Fitting a small helical binder to a DUF177 protein

A surface that mixes hydrophobic side chains with charged ones poses a chemical problem: a binder must cover the nonpolar groups without stranding the charges away from water. The site considered here, on a DUF177 domain-containing protein from Bacillota, is such a surface. The structures and binding effects described below, however reasonable they look, come from computation and not from measurement.

The target sequence is: MKVGIGSIREIRGGAVSFEGSLAIDFGQLGIDVVGPVNVRGTVTNTGEGFLVQASVDLEYRADCARCLEPITRQETVLISEEFTSDRESADTGTLFYFSGDFIVLDECIREQVMLSIPMKILCSDDCRGICPECGRNLNQGPCSCLPPNSNPQLSKLKTLLSTEGGGTNGKS

The starting binder, 69 residues long, is: QYFIEELRSGKFSKREIKALLRQLLEYLADNGANPEDAYKEFKADPRLSKYVKDFKEAVEEFLIALRRQ

Co-folded model of the target and the binder:
Amino acid sequence: MKVGIGSIREIRGGAVSFEGSLAIDFGQLGIDVVGPVNVRGTVTNTGEGFLVQASVDLEYRADCARCLEPITRQETVLISEEFTSDRESADTGTLFYFSGDFIVLDECIREQVMLSIPMKILCSDDCRGICPECGRNLNQGPCSCLPPNSNPQLSKLKTLLSTEGGGTNGKS
Amino acid sequence: QYFIEELRSGKFSKREIKALLRQLLEYLADNGANPEDAYKEFKADPRLSKYVKDFKEAVEEFLIALRRQ
């Protein structure tokens, strides 16, 4: 995705608007980006470089990190990043590089979208996850992995005794 | 928080930087956060801005590792 800047190269404060779409593959991250993302924004000559201000409409699918249920999310990602033709300044990592009369947005958009997504995606903040024994989604109710017995308090005690964090000394 | 303060000291090898960044990202993950606010802080502070590229790389590596679980 390229934006031509030739018309504003010599005009401090000059701006061009742009609109387009970009395909993003986050398959290695466990995130399914639904179709190309839609991008709208402006490029402004700051006198020292070119400021890209854009919005990205994103829809993605992922599995909840705790209960494994599929999730669909919709986000609008706001981008404000500066591009420079000075390779040395760009190599610091805070600015993006461009050369010639075009700004290539692909890397900038991909990185900014990645940074906007939670490190772990949960179906809700209160997600209880799955039972490690049977795989039941505990958000739908308690599981029955322990045999039914006549004493629910004993079942609670057995659960506490089976955890490594049950207060025993000598375990990390 | 305090991970960021240690990074500001500027006295770390590349391996130490990666280790501290992983600890920061684990903290963010445990709290249901995205890395965007940390990214902005790294960019804005002259003592941290030299690690912005390392931060972006660490985020992607962390996310790839989570997929393998």

In the starting model, binder residues L25, P35, V59, F62 and L63 gather around the target's M119, while P35, Y39 and V59 meet its L115. The binder's K43, K56 and E60 form salt bridges with the target's E81, E111 and R110, respectively. Each round alters the best design so far and is judged against it.

Round 1 makes G32Q, in the loop between the binder's second and third helices, and is predicted to be neutral. The glycine only grazes the target's P118, whereas the glutamine reaches L122. The new contact brings no evident advantage, and glycine stays.

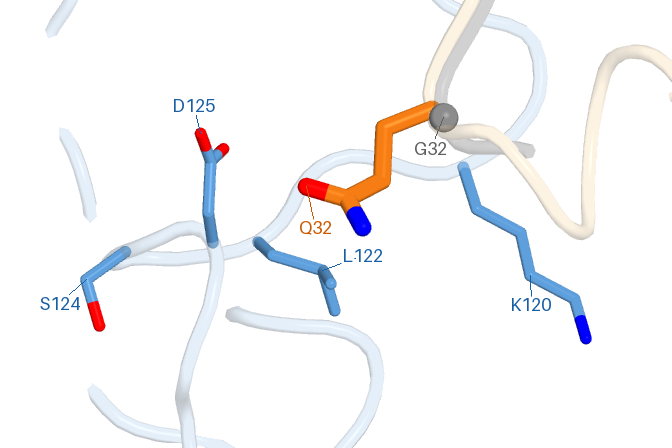
G32Q near target residues K120, L122, S124 and D125, with the old side chain gray, the new one orange and the target's residues blue. Throughout, dashed lines are the polar contacts of just the one model drawn; the discussion ignores those that don't recur across predictions.

Round 2 puts K43P in the third helix, and predicted binding is far weaker. The lysine pairs with the target's E81, but the proline variant cannot be placed on the target with confidence. Proline has no charge to offer and no backbone NH to donate within a helix, so both the lost salt bridge and a distorted helix may contribute. The substitution is discarded.

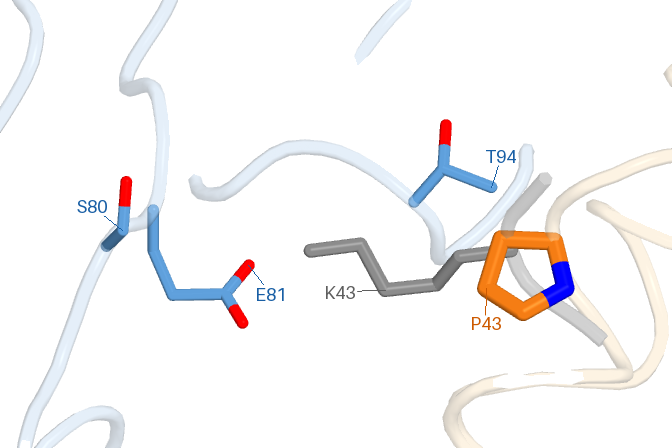
K43P laid onto the earlier design's pose, with target residues S80, E81 and T94.

Round 3 combines A33V, E60L, I64F and L66Y, and the variant is predicted to bind worse. In the loop, V33 loses the backbone hydrogen bond that alanine makes with the target's M119. In the fourth helix, L60 still rests against the target's M114 but cannot form a salt bridge with R110. F64 keeps the same target neighbors, Q28 and L29, and Y66 remains against K120. The lost polar contacts are plausible causes, though no single substitution can be blamed, and none is kept.

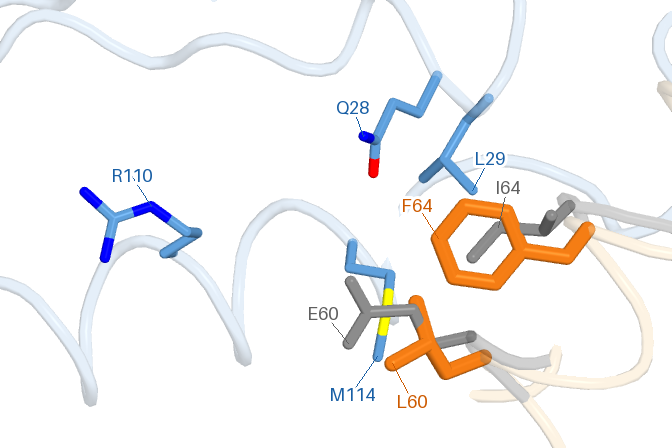
E60L and I64F, with target residues Q28, L29, R110 and M114.

Round 4 reverses a charge with E60R, which leaves predicted binding about the same. The glutamate pairs with the target's R110 and lies against M114; the arginine gives up both and pairs with E111. Because the target offers opposite charges side by side, one salt bridge can apparently replace another. E60 remains.

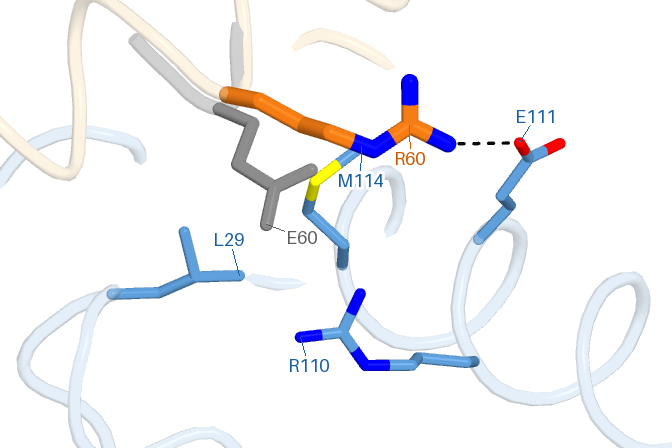
E60R, with target residues L29, R110, E111 and M114.

In round 5, Y39V in the third helix is predicted to be deleterious. The tyrosine lies against the target's E81, Q112 and L115 and hydrogen-bonds to E81 and Q112. Valine retains only L115, and a new contact between the binder's K56 and L115 does not make up the difference. The position seems to need the reach of the ring, its hydroxyl, or both, and tyrosine stays.

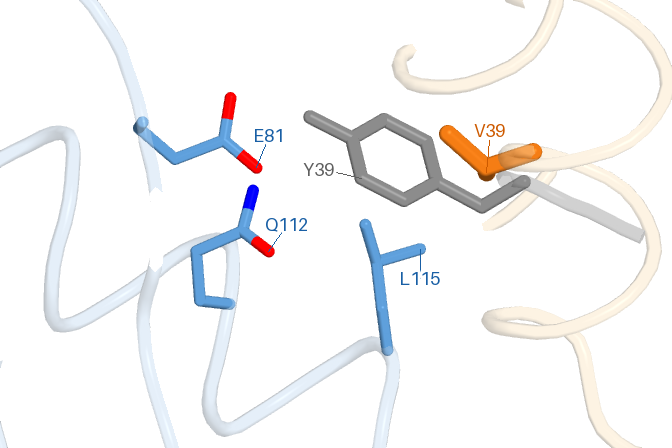
Y39V, with target residues E81, Q112 and L115.

Round 6 tries K43R, with a neutral predicted effect. Arginine preserves the salt bridge to the target's E81, adds a hydrogen bond to the backbone of S80 and touches T94. Unlike proline, it keeps both the charge and a helix-compatible backbone, which may be all that is needed here. Lysine is retained.

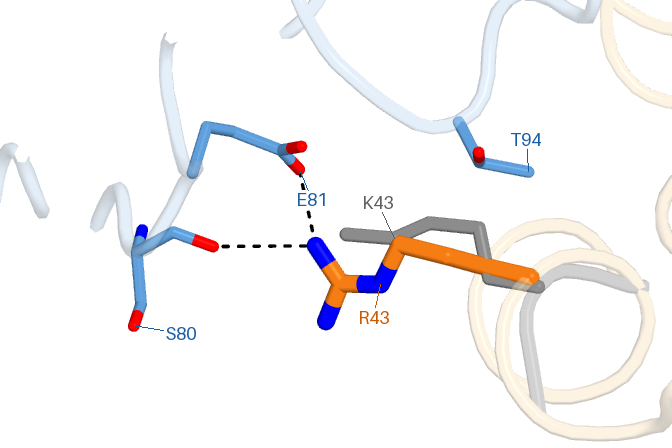
K43R, with target residues S80, E81 and T94.

With A33R, in round 7, the binder is about as likely to bind as before, by the model. Both residues hydrogen-bond to the target's M119 through the backbone, and the long arginine side chain finds no partner. Alanine stays.

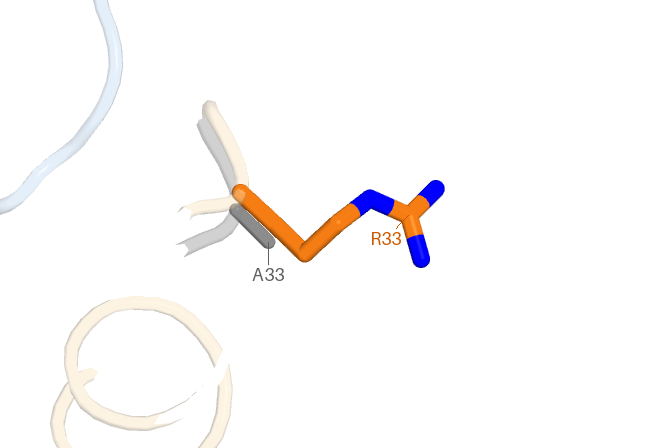
A33R, with no target residue close enough to be drawn.

Round 8 makes L28I in the second helix and is predicted to be neutral. Leucine scarcely reaches the target's M119, while isoleucine sits against it. That methionine is already well surrounded, so another neighbor may add little. The substitution is not kept.

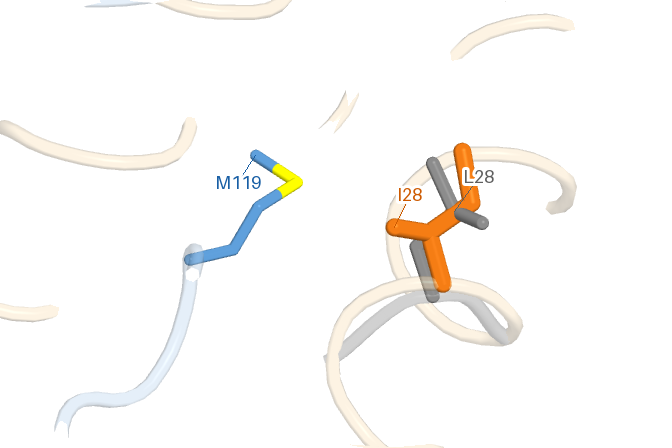
L28I, with target residue M119.

Round 9 introduces E36M, early in the third helix, and is predicted to strengthen binding. The glutamate contributes only a backbone hydrogen bond to the target's L115. Methionine preserves that bond and lays its side chain against Q112 and L115. The likely reason for the gain is that a flexible nonpolar chain covers this patch better than a carboxylate, which is costly to remove from water. This variant becomes the best design so far.

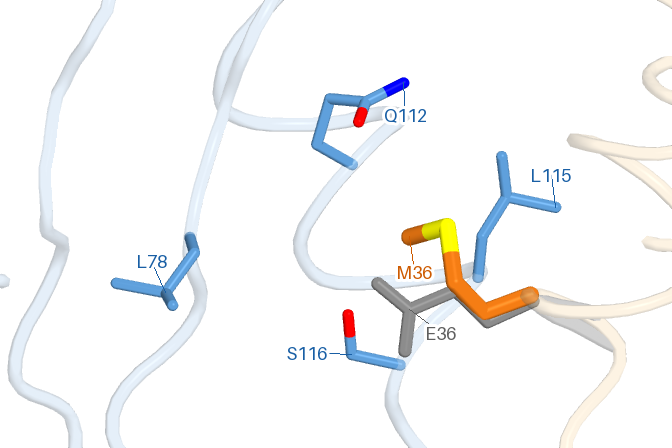
E36M, with target residues L78, Q112, L115 and S116.

Round 10 adds F12P, G32Q, N34S and R67M, and together they are predicted to be beneficial. Position 12, in a loop, has no lasting target contact before or after. Q32 again reaches the target's L122. S34, like the asparagine, lies against S116 and I117, but its hydrogen bond moves from the backbone of S116 to that of L115. M67, in the fourth helix, stays on the target's L29 and G30 while giving up arginine's contact with Q28 and its hydrogen bond to the G27 backbone.

Elsewhere, the binder's K43 gains contact with the target's T94, and K56 lies less closely against E111 while keeping its salt bridge. Serine may fit the loop better, and methionine may suit the nonpolar L29, but the credit cannot be divided; G32Q alone was neutral in the starting design. All four substitutions are carried forward.

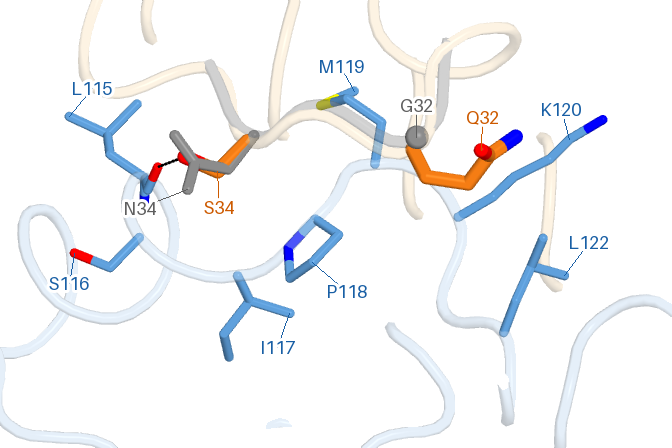
N34S and G32Q, with target residues L115 through K120 and L122.

Round 11 combines Q32I, Y39L, K56M and V59D, and the result is much less likely to bind, by the model. No reliable pose emerges, so only the old contacts offer clues. Q32 touches the target's L122, Y39 hydrogen-bonds to E81, and K56 engages E111 and the G93 backbone. Leucine and methionine cannot reproduce those polar bonds. V59D, in the fourth helix, also puts a charge where valine meets the target's M114, L115 and M119. Burying an aspartate there is probably costly, though its effect is not isolated. The set is discarded.

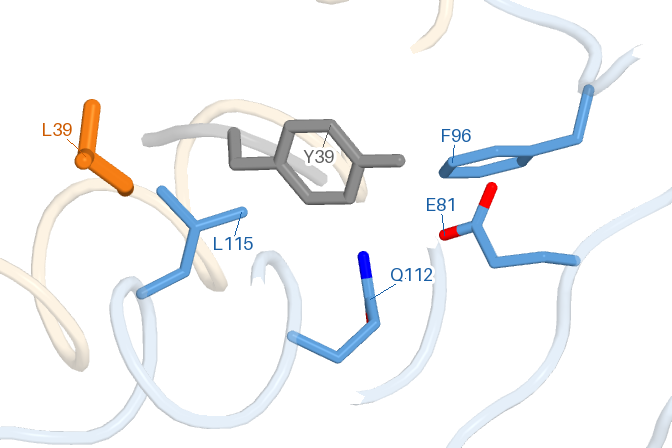
Y39L laid onto the earlier design's pose, with target residues E81, F96, Q112 and L115.

Round 12 makes K14R, A29R, Q32V and L63M, with little change in predicted binding. In the second helix, position 14 still has no lasting target contact, and R29, like alanine, touches the target's K120. V32 keeps the contact with L122. M63, in the fourth helix, holds the target's L29 and M119 but trades M114 for I117. Meanwhile the binder's V59 loses M119 and its L66 loses K120. Gains and losses may cancel, and none of the substitutions is kept.

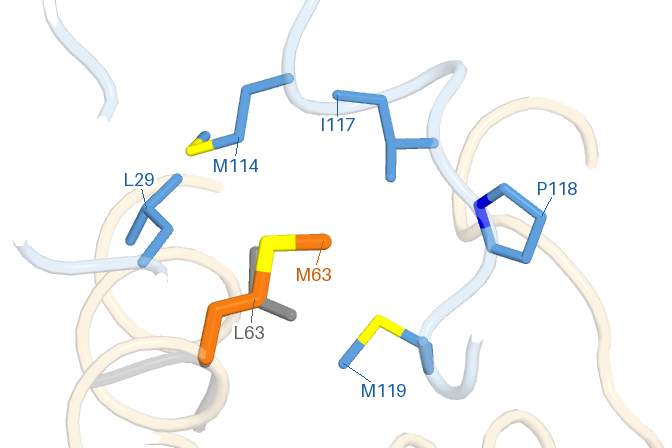
L63M, with target residues L29, M114, I117, P118 and M119.

In round 13, S49R in the fourth helix is predicted to be neutral. Serine only brushes the target's T92 and T94; arginine rests on T94 but forms no salt bridge. This peripheral contact seems to count for little, and serine remains.

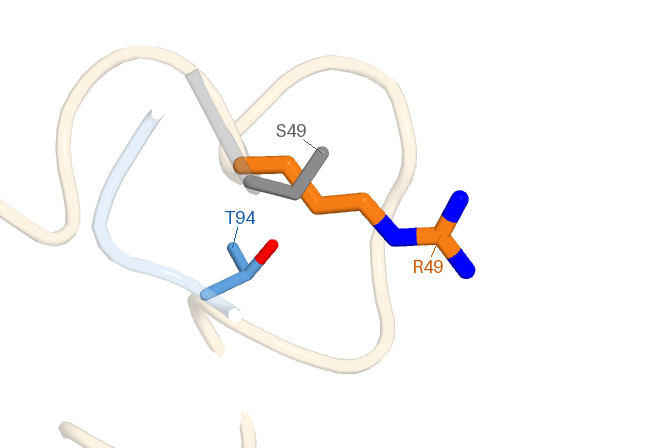
S49R, with target residue T94.

Round 14 tries A33L, which is predicted to bind about equally well. Leucine keeps the backbone hydrogen bond to the target's M119, as alanine and arginine do. Only the variant with valine lost it, perhaps because branching near the backbone shifts the loop, although other substitutions were present there. Alanine is retained.

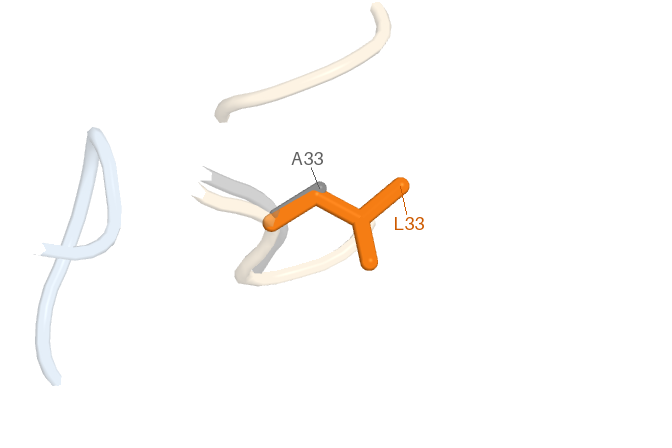
A33L, with no target residue close enough to be drawn.

Round 15 makes L63M alone, and predicted binding is essentially unchanged. Methionine keeps leucine's contacts with the target's L29 and M119 but loses M114, while the binder's I64 gains Q28. Either nonpolar side chain appears to serve, and leucine stays.

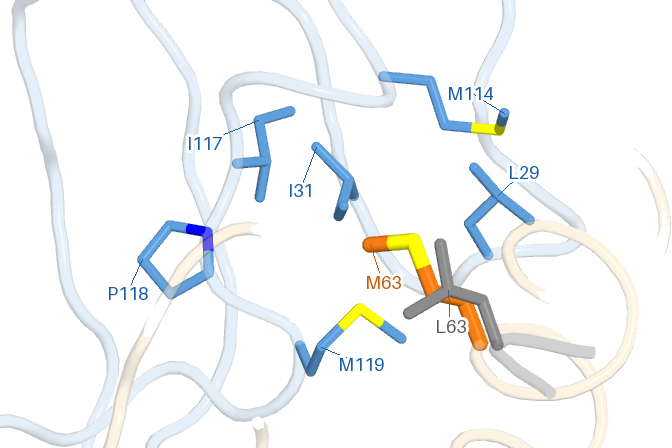
L63M, with target residues L29, I31, M114, I117, P118 and M119.

The best design overall comes from round 10 and carries F12P, G32Q, N34S, E36M and R67M. It is predicted to bind better than the starting design, with a confidently modelled interface.

Its sequence is: QYFIEELRSGKPSKREIKALLRQLLEYLADNQASPMDAYKEFKADPRLSKYVKDFKEAVEEFLIALMRQ

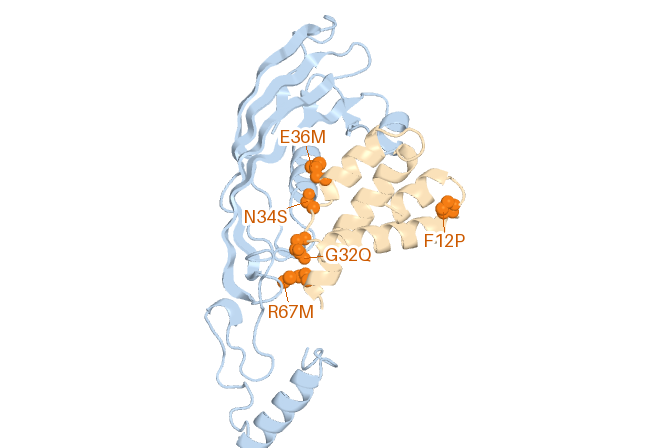
The whole final complex, with the target pale blue, the binder pale orange and the side chains that differ from the start as orange spheres.

For this target, the predictions favor nonpolar cover over M114, L115 and M119, supplied by binder positions 25, 35, 59, 62 and 63, and extended by methionine in place of glutamate at 36. Binder residues 63, 64 and 67 cover the target's L29. Backbone hydrogen bonds from binder positions 33 and 36 hold the target's M119 and L115, with S34 also bonding to L115. Around this center, the predictions favor tyrosine at 39 and lysine or arginine at 43, both facing the target's E81. The best design also keeps K56 opposite the target's E111, while position 60 accepts either glutamate or arginine. The predictions argue against proline at 43, a small side chain at 39 and, less certainly, a buried charge at 59 or nonpolar replacements for the salt-bridging residues. Longer side chains at 33 and 49 bring no predicted benefit.